# Antibody Fv replacements against an Asp23/Gls24 family protein

A threonine near the end of a helix, the first of an adjacent pair, offered its backbone to the antibody in the middle of this site, with charged residues on one side and hydrophobic ones on the other. It belonged to the target, a bacterial envelope stress response protein of the Asp23/Gls24 family. All structures and binding effects here came from computation, not from measurement.

Target sequence: MKGEVNVDISPNVIVSIASKAAMEVKGVYGLETPSNVSFLRRPQPHGVKVGISDNKIRLEIYIIAEEGFYLPEVGLNLQEHIKEEVERTTGMNVERVDVYIQGIHFSKSEEVEE

Starting Fv: VH: QVQLQESGPELVKPGASVKISCKASGYTFTRYLMSWVKQSNGKSLEWIGIILLEYDFINYNQKFKGKATLTVDQASSTAYMQLNSLTSEDSAVYYCVRGPNLRDPLDYWGQGTTLTVSS VL: DIVLTQSPSSIYASLGERVTLTCKASQDVNNFLNWFQQKPGKSPKTLIYRANKLMDGVPSRFSGGGSGQDYSLTISSLEFEDIGIYYCLQGSSSPATFGGGTRLEIK

Predicted structure:
């Protein structure tokens, strides 16, 4: 193990690219990491989990969707756009993009005062 | 066509700072990466760092942390490199270099900026 | 850091000769290997990326090959305009690193 140098692009840059790409897809309200990931004991990027193996990238994308969008289509558009942007910018192959829709954001109600 | 126009030669005193500019044209500035490369004595090449403007990401070669600062001005499509605390070892030709992605970071080169640090 | 060792350090060859330059990496760079040429007094120009892909406008007499740790650049028929120094560069691992160069001259 000593003396080996991994082929690396920082996971942080991949997270940044994937996060921005996800927010560009219609029907995405925001990114949100599931509450149960605290078991990882390390800071996790909001809504994006990156795995790199054998020069290939695997992504897990956790989002809150906007109401009024067809969720399977939002998921497919996320997969396509994130793969395209990450591959273009990093020069690496994206093997898999898994999308997890954690919830739906509903339009604001009229504000109610006391 | 892709063009990278660097600022002209610099002659500076030890301990000073210098800021080299690189004006880009012929492509969408924010969709590509910009690297900076040092060439010493017309042969030794070292990568200084890379900036991904679209994602506010900068990565420096550890050797140049504290020495070099990379910035961009989107409005003028210009990249900048500031070199601090200059010594004679900083005398070199400095190139800005465009790249389409992190794994192919050097496709088109600027003409080079000669920096001479003389005591 | 990944070390790139280029050989030979100098080549003297005749016009029309087939010339092969080599670049050995200290570890597998997974074909993230570039070749560029620097003519005397000029800035570098990238010739080949991803080990074997020609940049637009590069003459077809240039070709790249190899994999893993061992890469080569071949000029199938040497021309006067090919005089200069040829460098390899790896983009597989940060920091990106360069070979020491191979000087190509016409004898």

H: marks heavy-chain residues and L: light-chain residues, while those without a prefix belong to the target. Numbering is sequential along each chain and follows no antibody scheme.

In the starting model, CDR-H3 lay against Thr89, Thr90, Gly91 and Met92 and reached across to Ile9. CDR-H2 covered the helical residues Val13, Ile17 and Lys20 and, together with CDR-H1, met the charged pair Glu85 and Arg88. The light chain touched Asp8 and Gly91. Each round made replacements in the running best and was compared with it, beginning from this design.

Round 1. H:Asn101→Tyr in CDR-H3 was paired with L:Arg50→Asp in CDR-L2. The asparagine had rested against Thr89, Thr90 and Gly91, and the arginine had hydrogen-bonded to the Gly91 backbone. The variant scored far below the starting design and was dropped. It could not be placed reliably on the target, so its contacts were unknown. A bulky ring may have crowded the helix end, and aspartate could not donate arginine's hydrogen bond, but the effects were not separated.

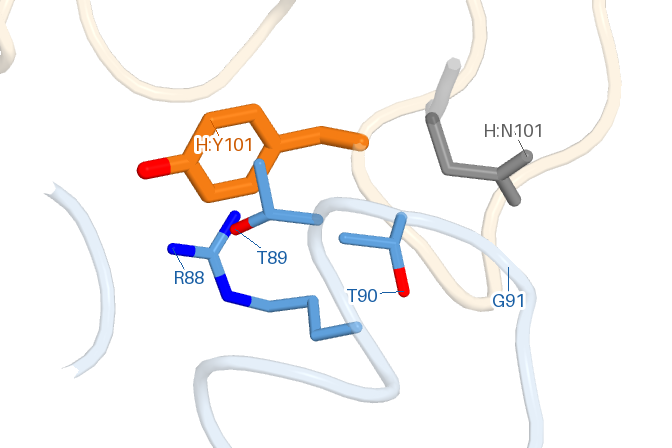
H:Asn101→Tyr is laid onto the earlier design's pose beside Arg88, Thr89, Thr90 and Gly91, with the old side chain in gray, the new one in orange and target residues in blue. Here and below, any dashes link polar atoms that lie close in one sampled model; a bond that most other predictions lack is treated as absent in the text.

Round 2. H:Arg103→Leu changed a CDR-H3 residue that had touched Ile9, Gly91 and Met92, hydrogen-bonded to Asn55 and paired backbone to backbone with Thr90. Predicted affinity rose, and the variant became the running best. Leucine kept the Thr90 bond, gave up Asn55 and settled against Val7 and Ile9. Nearby, L:Phe32 gained contact with Val7, and L:Ser92 bonded to the Asn6 backbone. This hydrophobic stretch of loop probably suited a compact nonpolar side chain better than a long charged one.

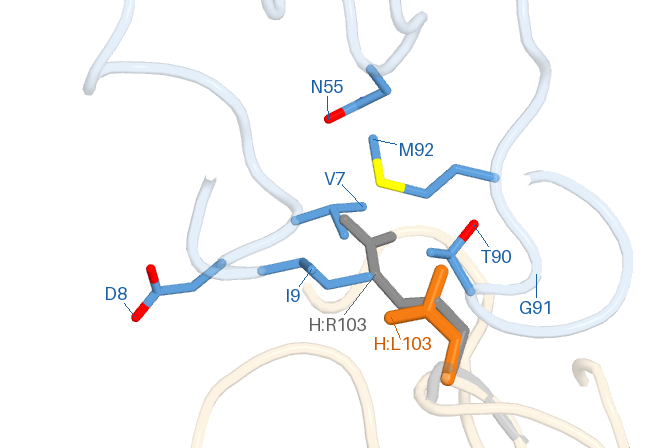
H:Arg103→Leu is shown among Val7, Ile9, Asn55, Thr90, Gly91 and Met92.

Round 3. H:Pro100→Asn replaced a CDR-H3 proline that had only grazed Arg88. The variant scored about level with the running best, so proline stayed. Asparagine made the same marginal contact, suggesting that neither side chain contributed much directly and that the loop did not depend on proline's rigidity.

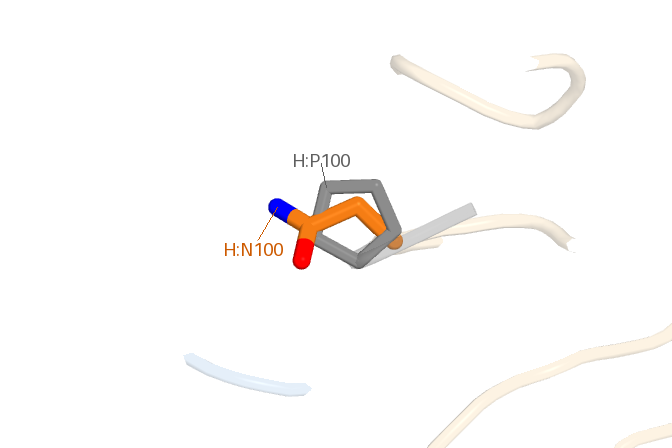
H:Pro100→Asn is shown with no target residue near enough to be drawn.

Round 4. H:Leu102→Ile and H:Leu103→Arg were made together in CDR-H3. H:Leu102 had contacted Ile9, Val13 and Thr90, with a backbone bond to Thr89, while H:Leu103 had contacted Val7 and Ile9, with a backbone bond to Thr90. Predicted affinity fell, and both leucines were retained. Isoleucine held on to Ile9 and the Thr89 bond but lost Val13 and Thr90. Arginine reached Asn55 and Met92 at the expense of the leucine's contacts. Packing also disappeared between H:Arg31 and Arg88, H:Tyr55 and Thr89, and L:Phe32 and Val7. Reversing round 2 probably explained some of the fall, leaving isoleucine's share uncertain.

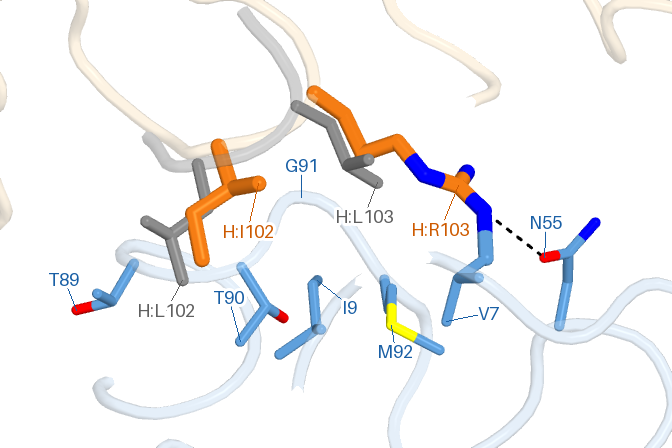
H:Leu102→Ile and H:Leu103→Arg appear with Val7, Ile9, Asn55, Thr89, Thr90 and Met92.

Round 5. L:Ser92→Asp altered a CDR-L3 serine that had hydrogen-bonded to the Asn6 backbone and paired its own backbone with that of Asp8. This replacement scored below the running best and was set aside. The Asp8 pairing survived and L:Ser94 gained contacts with Asp8, but the Asn6 bond was gone. The likely costs were the loss of a hydroxyl donor and the arrival of a negative charge near the acidic Asp8.

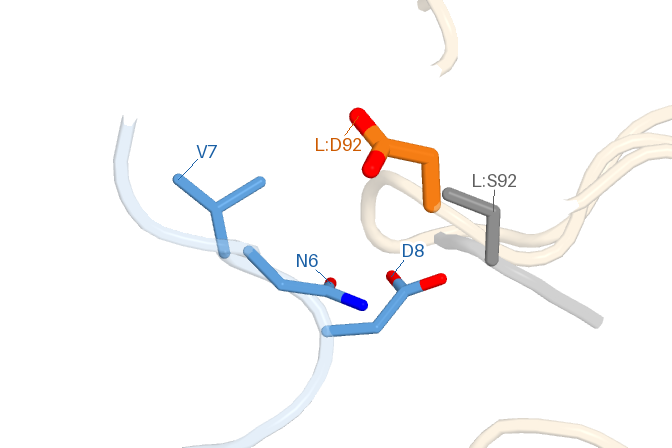
L:Ser92→Asp is shown alongside Asn6, Val7 and Asp8.

Round 6. H:Arg31→Gln in CDR-H1 accompanied H:Tyr55→Asn in CDR-H2. The arginine had formed a salt bridge with Glu85 and, despite their like charges, lain against Arg88, to which it also made a backbone hydrogen bond. The tyrosine had covered Ser16, Ile17, Lys20 and Thr89. Together the replacements lowered predicted affinity, and neither was kept. Glutamine preserved only the backbone bond. The new asparagine bonded to the Ser16 backbone and touched Ile17, which H:Leu52 now reached too. These gains apparently did not make up for a lost salt bridge and a lost aromatic surface, though either loss could have dominated.

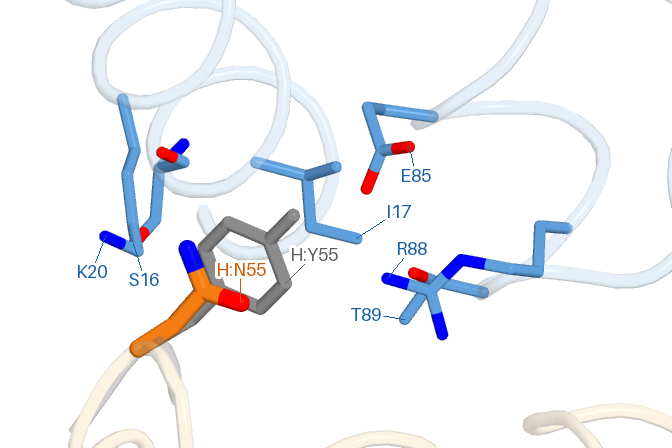
H:Tyr55→Asn is drawn with Ser16, Ile17, Lys20, Glu85, Arg88 and Thr89.

Round 7. H:Tyr55→Asp was combined with L:Ser92→Gly. The tyrosine had spanned Ser16, Ile17, Lys20 and Thr89, and the serine had bonded to the backbones of Asn6 and Asp8. Predicted affinity fell steeply, leaving the running best in place. No dependable bound arrangement emerged. Aspartate would have put a short, charged group near hydrophobic Ile17 and acidic Glu85, while glycine would have removed a hydroxyl and perhaps loosened CDR-L3.

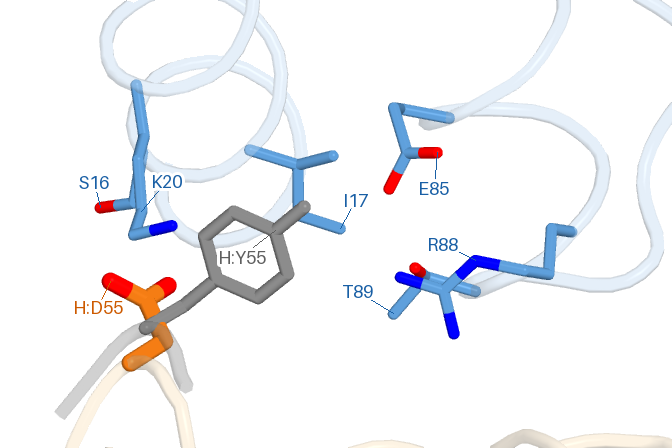
H:Tyr55→Asp is overlaid on the earlier design's pose near Ser16, Ile17, Lys20, Glu85 and Thr89.

Round 8. H:Tyr55→Asp came next with H:Leu103→Trp. The tyrosine's contacts were as in round 7, and the leucine had sat on Val7 and Ile9 with its backbone bonded to Thr90. The pair scored far below the running best and was discarded. Again the model could not settle on a binding position. Tryptophan may have been too large for the leucine's space. The aspartate shared with round 7 was also suspect, but it was never tried alone.

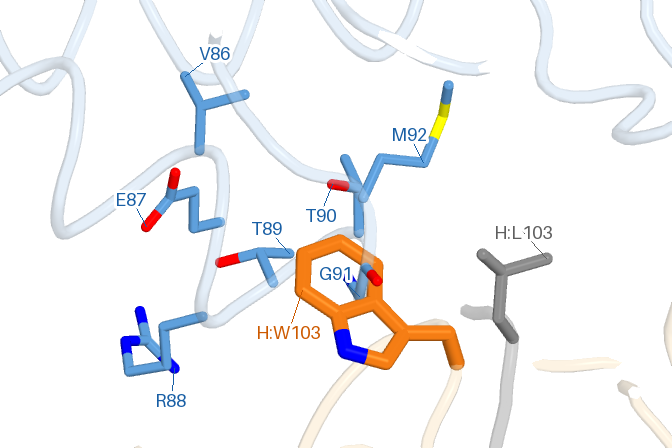
H:Leu103→Trp is laid onto the earlier design's pose beside the target stretch from Val86 to Met92.

Round 9. H:Leu33→Tyr in CDR-H1 and H:Phe57→Tyr in CDR-H2 were introduced together. The leucine had scarcely reached Thr89, and the phenylalanine had leaned on Val13. This variant scored above the running best and took its place. H:Tyr33 lay against Thr89 and hydrogen-bonded to its backbone, while H:Tyr57 kept the Val13 contact. The longer reach and hydroxyl of H:Tyr33 offered a plausible explanation, although no variant isolated either replacement.

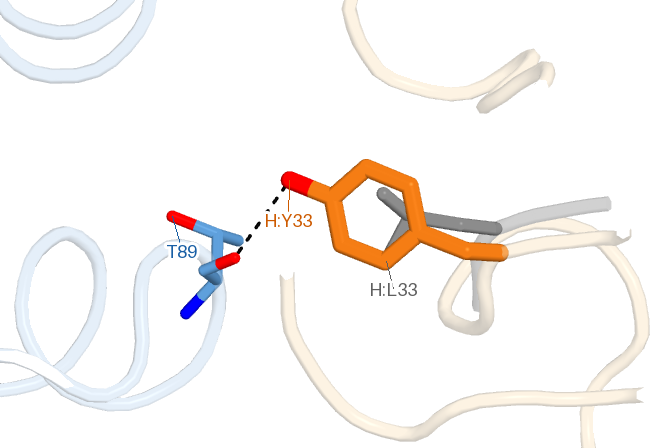
H:Leu33→Tyr is shown next to Thr89.

Round 10. L:Gly91→Ala and L:Ser94→Tyr both lay in CDR-L3. The glycine had made no lasting contact with the target, and the serine had just brushed Asp8. Predicted affinity rose, and both were carried forward in the new running best. Alanine still had no stable contact, and tyrosine remained at the fringe of Asp8. Elsewhere, H:Leu103 gained contact with the target's Gly91, and L:Asn30 stopped packing against Asn6. These small shifts did not clearly explain the rise.

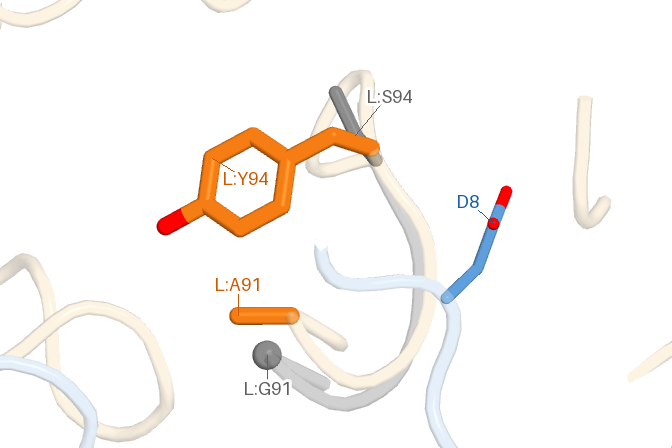
L:Gly91→Ala and L:Ser94→Tyr are drawn with Asp8.

Round 11. H:Asn101→Ser shortened the CDR-H3 side chain that had rested against Thr89, Thr90 and Gly91. Predicted affinity was essentially unchanged, and asparagine remained. Serine touched only Thr90. The asparagine's wider contact therefore seemed to add little, with either small polar residue fitting beside the helix end.

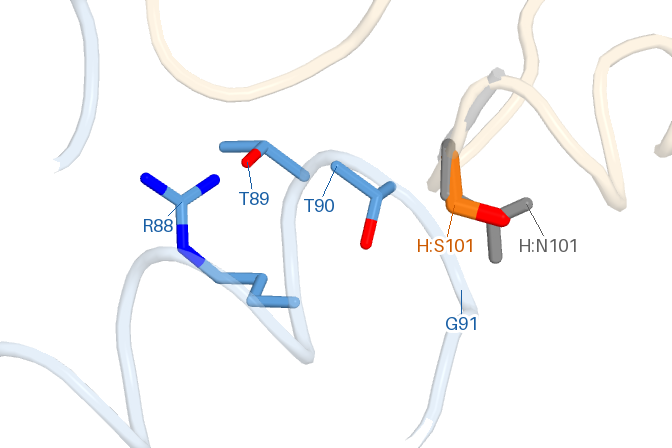
H:Asn101→Ser appears beside Arg88, Thr89, Thr90 and Gly91.

Round 12. H:Glu54→Arg reversed a charge in CDR-H2. The glutamate had formed a salt bridge with Arg88 and a backbone hydrogen bond to Lys20, while sitting close to the similarly charged Glu85. The result scored below the running best and was not adopted. Arginine found a salt bridge with Glu24 but placed its positive charge near Arg88. H:Tyr55 gained a backbone bond to Ser16, and L:Asn30 touched Asn6 again. Pairing with Arg88 appeared to be worth more than these new contacts.

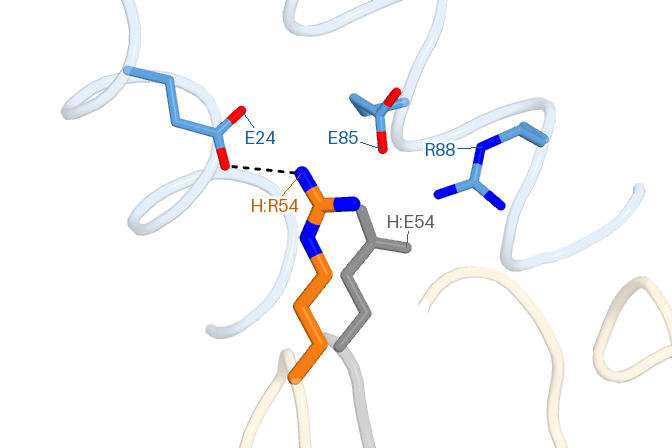
H:Glu54→Arg is shown with Glu24, Glu85 and Arg88.

Round 13. H:Tyr57→Trp enlarged the CDR-H2 ring that had leaned on Val13. A fall in predicted affinity followed, so tyrosine was kept. Tryptophan also lay against Val13, and the contacts alone did not account for the difference. Its larger ring may have fitted less comfortably while reaching no additional partner.

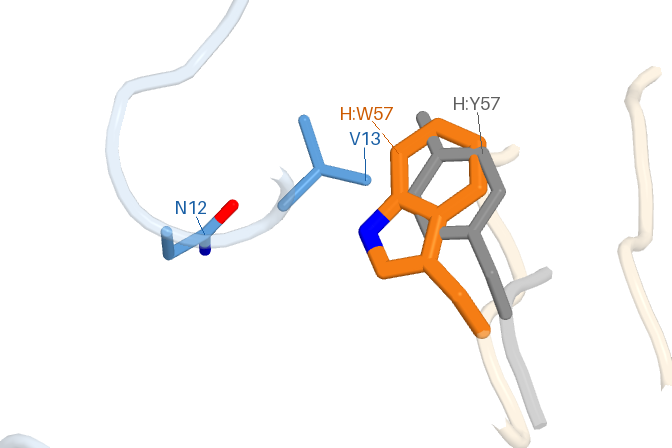
H:Tyr57→Trp is drawn near Asn12 and Val13.

Round 14. L:Asn30→Ser changed a CDR-L1 residue that had hydrogen-bonded to the Val5 backbone. It scored roughly even with the running best, which stayed as it was. Serine traded the hydrogen bond for simple contact with Val5. That bond may have been worth little at the edge of the site, where water could readily substitute for it.

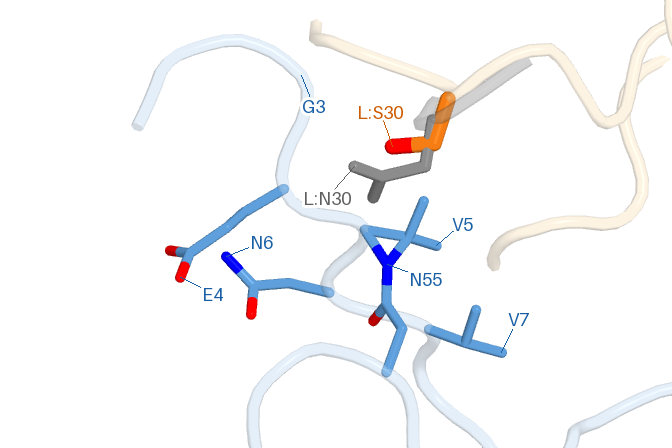
L:Asn30→Ser is shown with Asn55 and the target segment from Gly3 to Val7.

Round 15. H:Tyr57→Ala removed the ring that had covered Val13. The variant scored below the running best, and tyrosine again stayed. Alanine hardly reached Val13, although H:Tyr55 gained packing against Ala21 and Glu85, and L:Tyr94 paired its backbone with that of Asp8. Taken with round 13, this suggested a size preference, in which a single aromatic ring suited Val13 better than either a methyl group or a fused ring system.

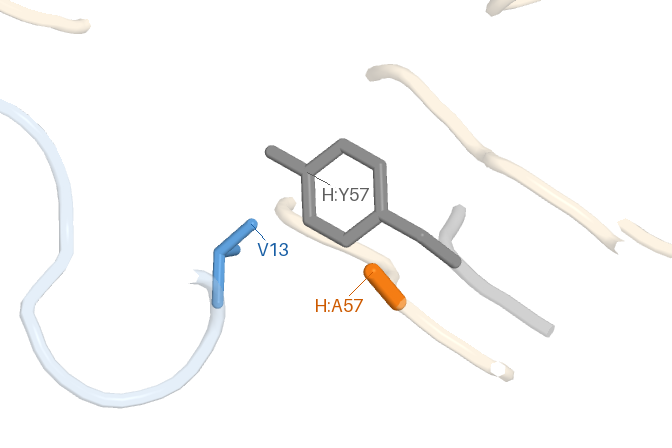
H:Tyr57→Ala appears next to Val13.

Round 16. H:Leu102→Val in CDR-H3 was paired with L:Ser93→Lys in CDR-L3. The leucine had bridged Ile9 and Val13 with its backbone bonded to Thr89, and the serine had hydrogen-bonded to Asp8. Predicted affinity fell sharply, and neither replacement went forward. Valine kept Ile9 and the Thr89 bond and touched Thr90, but no longer reached Val13. Lysine lay against Asp8 with no hydrogen bond or salt bridge, despite its opposite charge. H:Leu103 also lost Ile9 and its backbone bond to Thr90. The shorter, beta-branched valine may have shifted CDR-H3, though the lysine could have contributed as well.

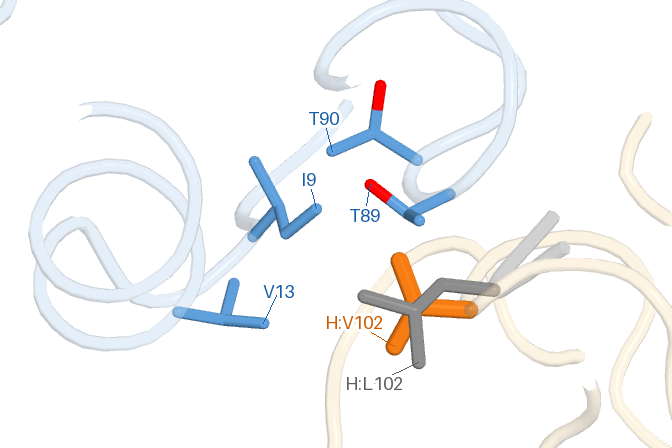
H:Leu102→Val is shown among Ile9, Val13, Thr89 and Thr90.

Round 17. H:Glu54→Asp was made along with H:Leu102→Ser. The glutamate had paired with Arg88 close to Glu85 and made a backbone bond to Lys20. The leucine had contacted Ile9 and Val13 and bonded to the Thr89 backbone. This combination scored far below the running best and was dropped. Its placement was too uncertain for contacts to be read. Serine would have left a hydrophobic patch poorly covered, and the shorter acid might have struggled to reach Arg88.

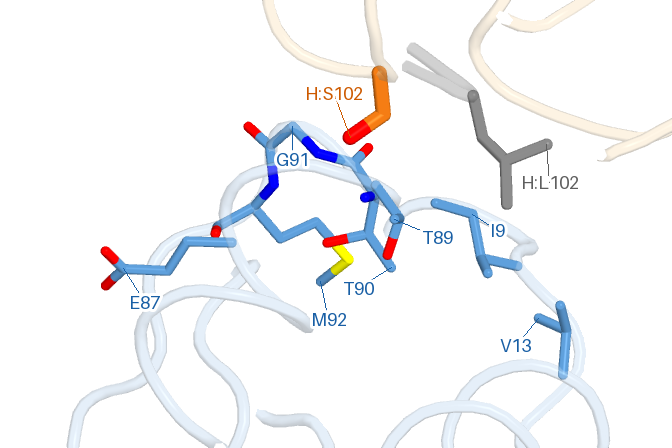
H:Leu102→Ser is overlaid on the earlier design's pose near Ile9, Val13, Thr89, Thr90 and Met92.

The best design overall came from round 10 and carried H:Leu33→Tyr, H:Phe57→Tyr, H:Arg103→Leu, L:Gly91→Ala and L:Ser94→Tyr. It scored far above the starting Fv, and its interface was predicted with moderate confidence.

Final Fv: VH: QVQLQESGPELVKPGASVKISCKASGYTFTRYYMSWVKQSNGKSLEWIGIILLEYDYINYNQKFKGKATLTVDQASSTAYMQLNSLTSEDSAVYYCVRGPNLLDPLDYWGQGTTLTVSS VL: DIVLTQSPSSIYASLGERVTLTCKASQDVNNFLNWFQQKPGKSPKTLIYRANKLMDGVPSRFSGGGSGQDYSLTISSLEFEDIGIYYCLQASSYPATFGGGTRLEIK

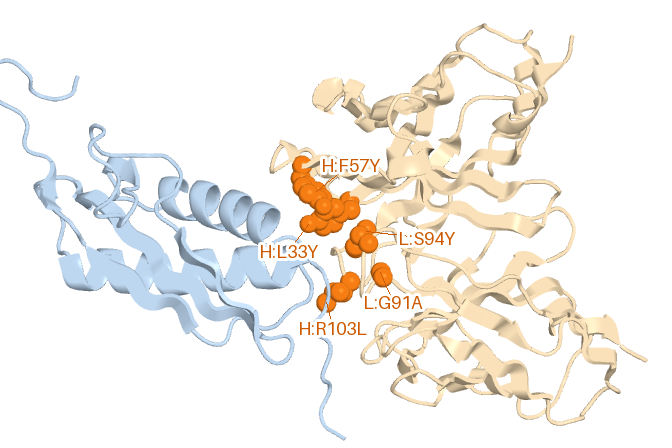
The whole final complex is shown with the target in pale blue, the binder in pale orange and the side chains that differ from the start as orange spheres.

For this target, the predictions favored a CDR-H3 that paired its backbone with Thr89 and Thr90 while H:Leu102 and H:Leu103 covered Val7, Ile9 and Val13. Leucine's advantage over arginine at H:103 was the only gain traced to a single replacement. Every variant lacking H:Leu102 scored lower, although each carried another change too.

Around that core, the favored design placed H:Tyr33 on Thr89, H:Tyr55 across Ile17 and Lys20, and a single aromatic ring at H:57 on Val13. It matched charges by setting H:Glu54 against Arg88 and H:Arg31 against Glu85, and it used the small polar L:Ser92 and L:Ser93 along the Asp8 loop. L:Ala91 and L:Tyr94 helped as a pair for unclear reasons, while H:100, H:101 and L:30 each tolerated the small polar alternative tried.

The predictions argued against a positive charge at H:54 or H:103, an acid at L:92, and a much larger or smaller side chain at H:57. On the weaker evidence of paired replacements, they also disfavored bulky aromatics at H:101 or H:103, short polar or acidic residues at H:55, lysine at L:93, and giving up the arginines at H:31 and L:50.